# Tuning an antibody Fv against an Actinomycetota thioesterase domain-containing protein

A glutamate on a helix near the target's N-terminus marked this site, forming a salt bridge with an arginine of the starting antibody Fv. The target was a thioesterase domain-containing protein from Actinomycetota. All structures and binding effects described here were computed, not measured.

Target sequence: MTTNSEEMRSLIDTGALTGGLGATMGIEVTEASAERVVARMPVEGNRQPYGLLHGGASCVLAESLGSIGSMIHADQFGRIAMGIEINATHHRSATQGHVTGVATPVHLGRTLATWDITITDDEDRKVCTSRLTCVLREAPKEA

Starting Fv: VH: QVQLVQSGAEVKKPGASVKVSCKAFGYSFLMFSIHWVRQAPGQGLEWVGWIDTALADTNYAQKFQGRVTMTRDTSISTAYMELSRLRSDDTAVYYCAREIISLGLSDIWGQGTMVTVSS VL: DIQMTQSPSSVSASVGDRVTIACRASESISNNLNWYQQRPGKAPQLLIYAASKLFSGVPSRFSGSGSGTDFTLTINSLQPEDFATYYCQQSNSYPTTFGGGTKLEIK

Structure prediction before any mutation:
């Protein structure tokens, strides 16, 4: 049973897709489907010691976007998604405002899903590029 | 129509067990966790526990540790709560509720299942 | 466990009144505070999450405020359907816990 478009919009609007870490970091999902996932994240609250956006915060945003996309894809055939590899390259500092991440699929299979994530600042300049791979597996019967 | 539908009322004797079911309709069962919350007659809400429907991980309130088991069957989109060694103070309406944000807020609630424990 | 203290335990008010309900946490829960409405004989329904965010479909006469340990729910211009019991819930940590409830009665 898959989530219809009305339910997906409600999940986006209420922040249900972000999880606890995403909520703590102020991540706001604005689009979510198996074709595209978009979210924004504030620099404030996610700064490294020198005051720039923490590169690890960009990794969390990328992981979140690819994981949401993988979850939506896997749910269509009754599987769950778990991230197994992420890489990221940090191209530019972000010092204020927000960054926006966009995930698009590289490969959506039955056992693996791979996503490209591009993170940009408020002027559409590249801050980070990332690739996430998730394994798709049957939900366990027991913990 | 997004909803949670619970099994019917139960009358049990002290020392027995009860297993309440909660079936999900209209949404992806694996994408949301399920909370169980009870309410004794005329009393407030009391959290019993939670199950992650994707991973089957559970977390129970301390007072129920050792007496409650939460499970689910993903093939029929159904969560279960089993409470053993029932006492008269376990008499309550038991609700299942879907978690909408991983921080434990509940947007969709089942209709409730009255469990009455009497000799 | 984080204890949630709600006050008052009951309040009598008239249609059109403004009512304020308080909720205090035993330790800081940031903004991880939710409000529920329970009408007689019905399951609770979510009103407000993240202390101040109005859930979809909830009338704008409901509002929430606070952070840390002190939170309030305000109902402006009470309507007949607002006479119910209200619960706060902390969602900061397990076990998640509820306040004792506030019964809002017609005067």
């Amino acid at each position: 049973m898959t989530t219809n478009s009305e339910e997906m919009r409600s999940l986006i609007d209420t922040g249900a897709l972000t999880g606890g870490l995403g909520a703590t970091m102020g991540i706001e999902v604005t689009e979510a489907s198996a074709e595209r996932v978009v979210a924004r994240m504030p620099v404030e609250g996610n700064r490294q010691p020198y005051g720039l956006l923490h590169g690890g915060a960009s990794c969390v945003l990328a992981e979140s976007l690819g994981s949401i996309g993988s979850m939506i894809h896997a749910d269509q055939f009754g599987r769950i998604a778990m991230g197994i590899e992420i890489n990221a390259t940090h191209h530019r500092s972000a010092t204020q405002g927000h960054v926006t991440g966009v995930a698009t699929p590289v490969h959506l299979g039955r056992t693996l899903a791979t996503w490209d994530i591009t993170i940009t600042d408020d002027e559409d300049r590249k801050v980070c590029t990332s690739r996430l791979t998730c394994v798709l597996r049957e939900a366990p019967k027991e913990a | 129509q997004v909803q949670l539908v619970q099994s019917g009322a139960e009358v049990k004797k002290p020392g027995a067990s009860v297993k309440v079911s909660c079936k999900a309709f209209g949404y992806s069962f694996l994408m949301f966790s399920i909370h169980w919350v009870r309410q004794a007659p005329g009393q407030g809400l009391e959290w019993v526990g939670w199950i992650d429907t994707a991973l089957a991980d559970t977390n129970y309130a301390q007072k129920f540790q050792g007496r409650v088991t939460m499970t689910r069957d993903t093939s029929i989109s159904t969560a279960y709560m089993e409470l053993s060694r029932l006492r008269s103070d376990d008499t309550a309406v038991y609700y299942c509720a879907r978690e909408i944000i991983s921080l434990g807020l509940s947007d969709i609630w089942g209709q409730g299942t009255m469990v009455t424990v009497s000799s | 466990d984080i204890q949630m203290t709600q006050s008052p335990s009951s309040v009598s008010a008239s249609v059109g009144d403004r009512v304020t309900i308080a909720c205090r946490a035993s330790e800081s829960i940031s903004n991880n505070l939710n409000w529920y409405q329970q009408r007689p004989g019905k399951a609770p329904q979510l009103l407000i999450y993240a202390a101040s965010k109005l859930f979809s479909g909830v009338p704008s006469r409901f509002s929430g405020s606070g952070s840390g340990t002190d939170f309030t729910l305000t109902i402006n211009s009470l309507q007949p359907e607002d006479f119910a019991t209200y619960y706060c819930q902390q969602s900061n940590s397990y076990p998640t816990t509820f306040g004792g409830g506030t019964k809002l009665e017609i005067k």

Numbering runs sequentially along each chain rather than following an antibody scheme. Antibody residues are identified as heavy-chain or light-chain.

## Trial 1: Ile100→Tyr

Heavy-chain Ile100, in CDR-H3, rested against target Thr14 and Ala16. Computed against the starting design, Ile100→Tyr was strongly negative for binding. No reliable pose emerged, so contacts could not explain the loss. The change was dropped.

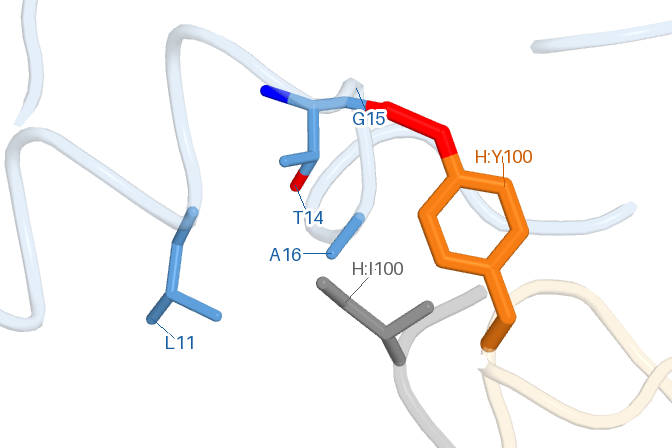
Heavy-chain Ile100→Tyr, with the old side chain gray, the new one orange, and target Leu11, Thr14, Gly15 and Ala16 blue. Dashes in these pictures mark polar contacts in a single prediction; the discussion ignores those that don't recur across predictions.

## Trial 2: Met31→Phe/Ile100→Tyr

The same tyrosine was paired with a change to heavy-chain Met31, a CDR-H1 residue lying against target Met71 and Asp75. Modelled with the target, the variant was seemingly a weaker binder than the start. Its placement was too uncertain to interpret, and neither change was kept.

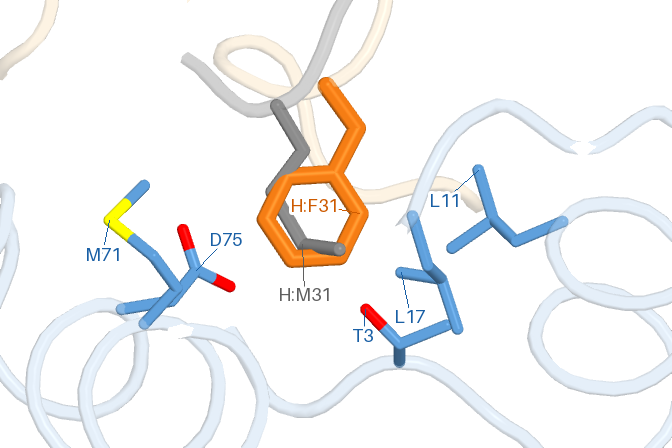
Heavy-chain Met31→Phe with target Leu11, Met71 and Asp75.

## Trial 3: Met31→Tyr

Heavy-chain Met31, beside target Met71 and Asp75, became tyrosine. Predicted binding was worse than that of the starting design, which remained the best design so far. Without a dependable pose, the cause was unclear.

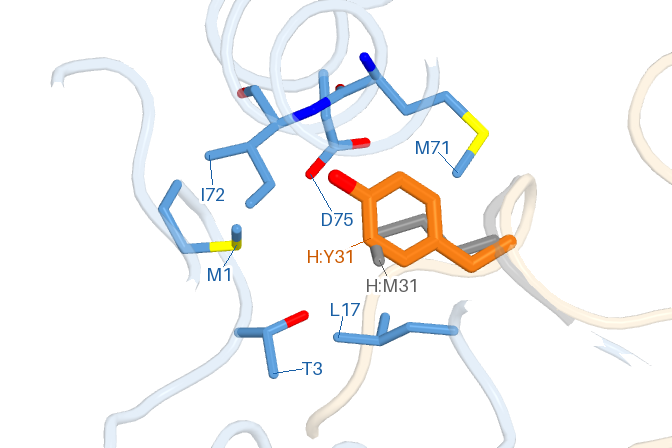
Heavy-chain Met31→Tyr with target Met71, Ile72 and Asp75.

## Trial 4: Met31→Phe/Glu99→Thr

Heavy-chain Met31 touched target Met71 and Asp75, while heavy-chain Glu99, in CDR-H3, had no lasting target contact. Computed against the start, changing them to phenylalanine and threonine was strongly positive for binding, and both changes were carried forward.

Phe31 kept methionine's partners and added target Ile72, suggesting that the ring covered this helix more fully. Thr99 made no stable contact, although removing a negative charge may have helped indirectly. The trial could not divide the credit.

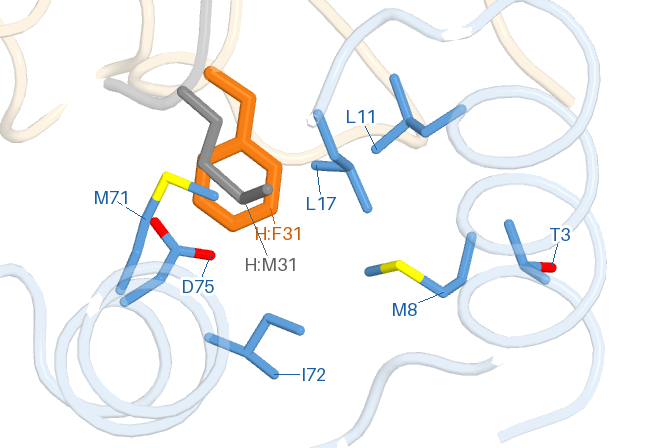
Heavy-chain Met31→Phe beside target Met71, Ile72 and Asp75.

## Trial 5: Ala54→Tyr/Arg98→Tyr

Heavy-chain Ala54, in CDR-H2, grazed target Ile80, Ala139 and Pro140, and heavy-chain Arg98, in CDR-H3, formed the salt bridge with target Glu7. The modelled double-tyrosine variant appeared a much weaker binder than the best design so far and was discarded. It could not be placed reliably. Crowding at position 54 or the loss of arginine's charge might have been responsible.

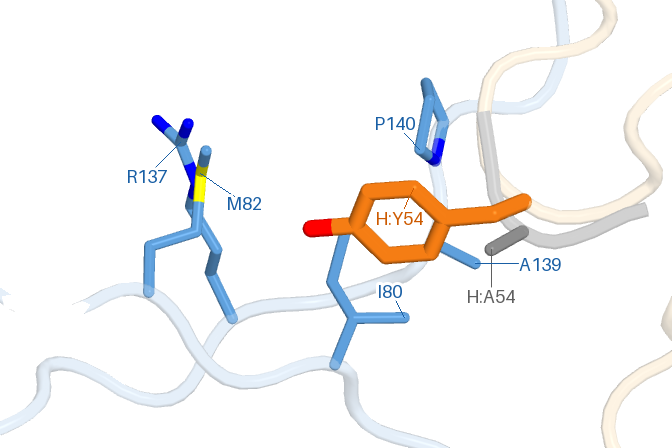
Heavy-chain Ala54→Tyr, laid onto the earlier design's pose, with target Ile80, Ala139 and Pro140.

## Trial 6: Phe32→Tyr

Heavy-chain Phe32, in CDR-H1, leaned on target Leu11. After Phe32→Tyr, predicted binding was better than that of the best design so far, and the change was kept.

Tyr32 still touched Leu11, and it also lay against target Glu7 and hydrogen-bonded to it. Heavy-chain Arg98 lost its salt bridge to that glutamate. Adding a hydroxyl while preserving the ring apparently outweighed the loss.

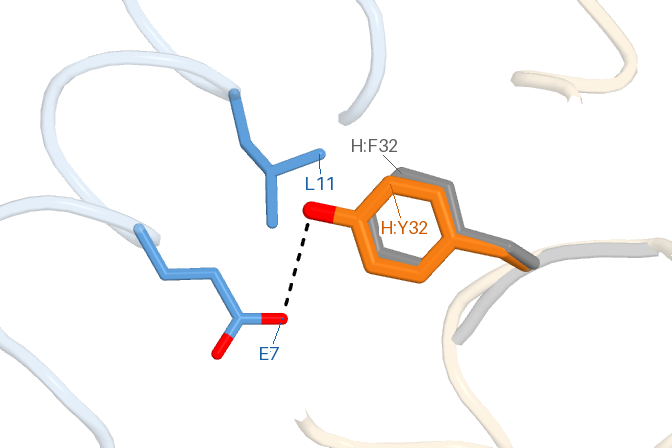
Heavy-chain Phe32→Tyr with target Glu7 and Leu11.

## Trial 7: Thr99→Tyr/Leu105→Ile

Neither heavy-chain Thr99 nor Leu105, both in CDR-H3, consistently touched the target. Computed against the best design so far, the changes were flat for binding and were not adopted. The new side chains also lacked lasting contacts, probably explaining why they mattered little.

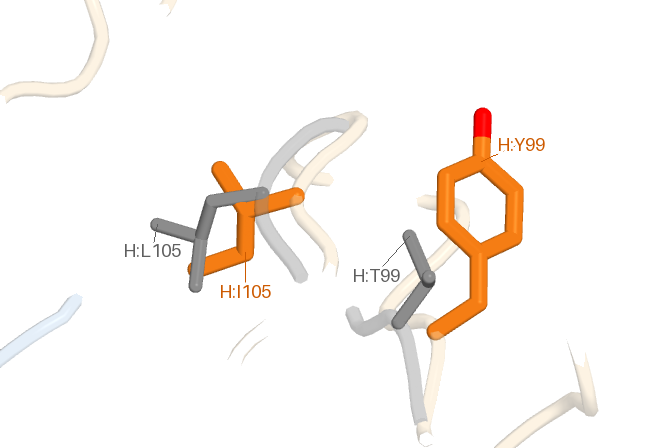
Heavy-chain Thr99→Tyr/Leu105→Ile, with no target residue close enough to draw.

## Trial 8: Ser28→Ile

Heavy-chain Ser28, in CDR-H1, hydrogen-bonded to target Asp75 and made a backbone hydrogen bond to target Glu7. The modelled isoleucine variant seemed a far weaker binder, so serine stayed.

Ile28 touched target Thr3, Ile72 and Asp75 but made neither bond. Contacts shifted elsewhere too: heavy-chain Tyr27 and Leu30 gained packing, Phe31 traded target Asp75 for Leu17, and heavy-chain Ala56 and Arg72 let go of target Ala143 and Lys141, respectively. Extra nonpolar contact apparently could not replace hydrogen bonds to the acidic residues.

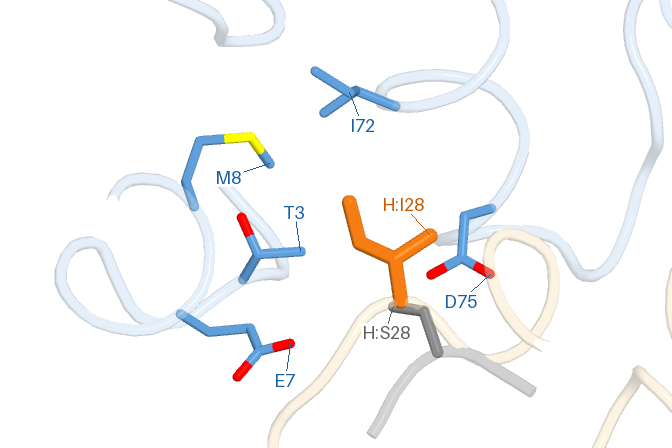
Heavy-chain Ser28→Ile with target Thr3, Glu7, Ile72 and Asp75.

## Trial 9: Tyr32→Lys/Leu55→Tyr

Heavy-chain Tyr32 engaged target Glu7 and Leu11, while heavy-chain Leu55, in CDR-H2, sat against target Pro140. With both changed, predicted binding was far worse than that of the best design so far, and the pair was rejected.

Lys32 formed a salt bridge with Glu7, as did heavy-chain Arg98, but the ring's packing was gone. Tyr55 met target Ile80 instead of Pro140. Either loss could have hurt, and charge pairing seemingly did not compensate.

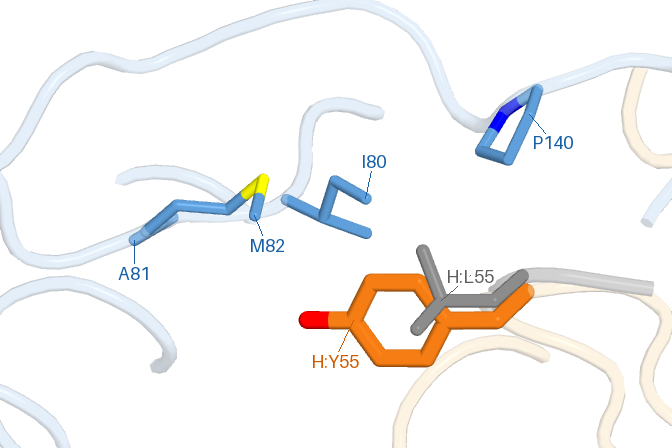
Heavy-chain Leu55→Tyr with target Ile80, Met82 and Pro140.

## Trial 10: Phe31→Val

Heavy-chain Phe31 covered target Met71, Ile72 and Asp75. Computed against the best design so far, Phe31→Val was strongly negative for binding and was dropped. No trustworthy pose resulted, though the short, branched valine plausibly could not span the same surface.

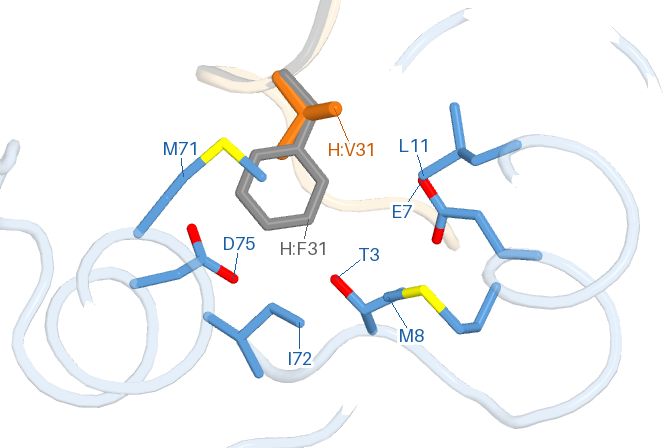
Heavy-chain Phe31→Val with target Met71, Ile72 and Asp75.

## Trial 11: Phe31→Arg

Arginine replaced heavy-chain Phe31, whose partners included the acidic target Asp75. The modelled variant looked a much weaker binder, and phenylalanine was retained. Its pose was uncertain, but a charged group may have been poorly suited to nonpolar target Met71 and Ile72, despite the nearby aspartate.

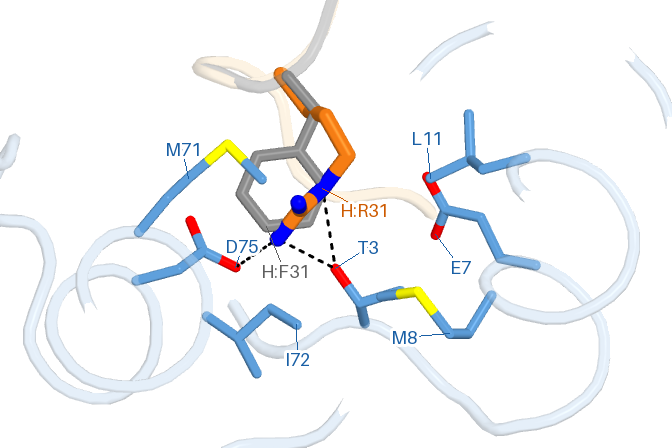
Heavy-chain Phe31→Arg with target Met71, Ile72 and Asp75.

## Trial 12: Phe31→Met/Ile100→Tyr

Heavy-chain Phe31 contacted target Met71, Ile72 and Asp75, whereas heavy-chain Ile100 now touched only target Ala16. After both changes, predicted binding was on par with that of the best design so far, which was retained.

Met31 held only Asp75, and heavy-chain Leu30 picked up target Gly78. Tyr100 hydrogen-bonded to target Ser10 and lay across Leu11, Thr14 and Ala16. A loss at position 31 may have cancelled a gain at 100.

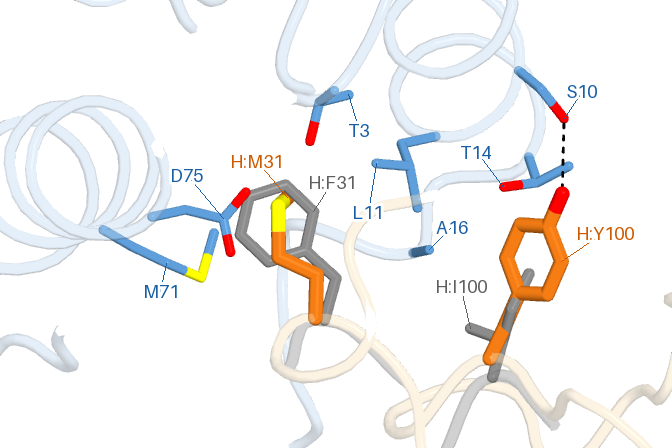
Heavy-chain Phe31→Met/Ile100→Tyr with target Ser10, Leu11, Thr14, Ala16, Met71 and Asp75.

## Trial 13: Tyr32→Asp

Heavy-chain Tyr32 hydrogen-bonded to target Glu7 and covered target Leu11. Computed against the best design so far, Tyr32→Asp was strongly negative for binding and was discarded. There was no convincing pose to inspect, but aspartate removed the ring and may have repelled Glu7.

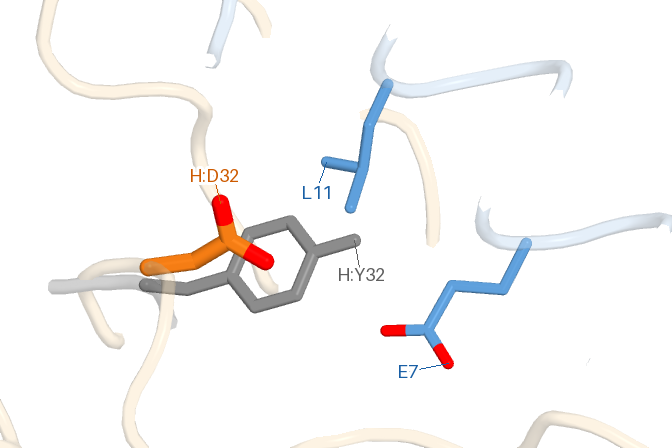
Heavy-chain Tyr32→Asp with target Glu7 and Leu11.

## Trial 14: Ile100→Tyr

Heavy-chain Ile100, touching target Ala16, was changed alone, with heavy-chain Phe31, Tyr32 and Thr99 in place. The modelled variant was seemingly a stronger binder and became the best design so far.

Tyr100 hydrogen-bonded to target Ser10 and spread over Leu11, Thr14 and Ala16, which likely explained the gain. Variants with this change had fared poorly in trials 1 and 2, so its benefit apparently depended on Tyr32, Thr99 or both.

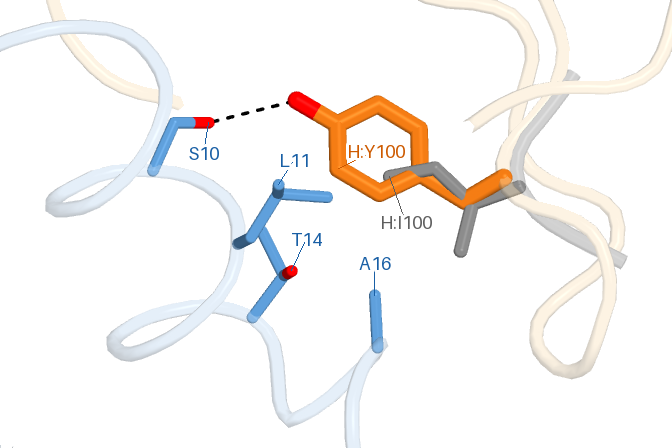
Heavy-chain Ile100→Tyr with target Ser10, Leu11, Thr14 and Ala16.

## Trial 15: Phe31→Met/Tyr100→Ile

Heavy-chain Phe31, against target Met71, Ile72 and Asp75, and heavy-chain Tyr100, against target Ser10, Leu11, Thr14 and Ala16, reverted to their starting residues. Predicted binding was far worse than that of the best design so far, and both rings stayed.

Met31 reached only Asp75, and Ile100 only Ala16. In the heavy chain, Ser28 lost its backbone bond to target Glu7, Arg98 regained its salt bridge, and Leu30 touched target Gly78. The reduced packing and lost hydrogen bonds probably outweighed those gains.

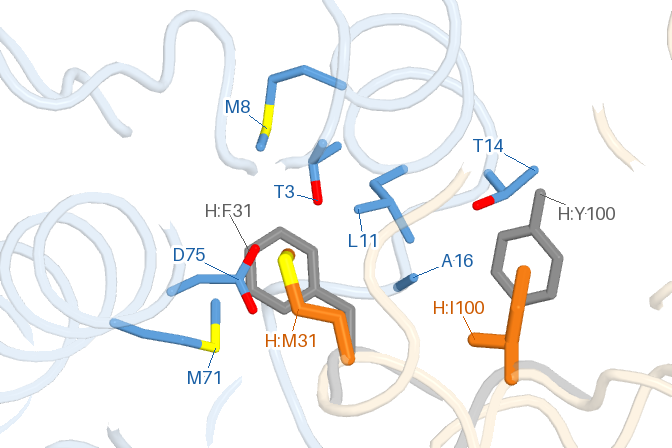
Heavy-chain Phe31→Met/Tyr100→Ile with target Leu11, Thr14, Ala16, Met71 and Asp75.

## The final design

The overall best came from trial 14 and carried heavy-chain Met31→Phe/Phe32→Tyr/Glu99→Thr/Ile100→Tyr. It was predicted to bind far better than the start, with a confidently modelled interface.

Final Fv: VH: QVQLVQSGAEVKKPGASVKVSCKAFGYSFLFYSIHWVRQAPGQGLEWVGWIDTALADTNYAQKFQGRVTMTRDTSISTAYMELSRLRSDDTAVYYCARTYISLGLSDIWGQGTMVTVSS VL: DIQMTQSPSSVSASVGDRVTIACRASESISNNLNWYQQRPGKAPQLLIYAASKLFSGVPSRFSGSGSGTDFTLTINSLQPEDFATYYCQQSNSYPTTFGGGTKLEIK

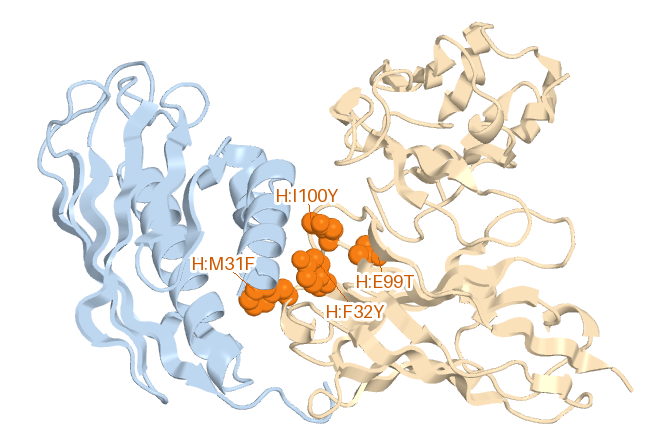
The whole final complex, with the target pale blue, the Fv pale orange, and side chains that differ from the start as orange spheres.

## What this target wants from a binder

The predictions favored aromatic heavy-chain residues against the target's helices: phenylalanine at 31 over target Met71, Ile72 and Asp75, tyrosine at 32 reaching target Glu7 and Leu11, and tyrosine at 100 bonding to target Ser10 while covering Leu11, Thr14 and Ala16. Tyr100 helped only where Tyr32 and Thr99 were present. At heavy-chain 28, they favored a small hydrogen-bond donor beside target Asp75.

Unchanged residues completed the modelled interface. Heavy-chain Leu55, Ala56 and Arg72 held the target's C-terminal tail, while heavy-chain Ser102 and Leu103 and light-chain Tyr49 met the stretch from target Thr14 to Gly19.

The predictions argued against valine or arginine at heavy-chain 31, isoleucine at 28 and aspartate at 32. Tyrosine at 31 fared poorly in the starting design, as later did the pairs Ala54→Tyr/Arg98→Tyr and Tyr32→Lys/Leu55→Tyr. Overall, they favored ring packing with well-placed hydrogen bonds, even at the cost of the salt bridge to target Glu7.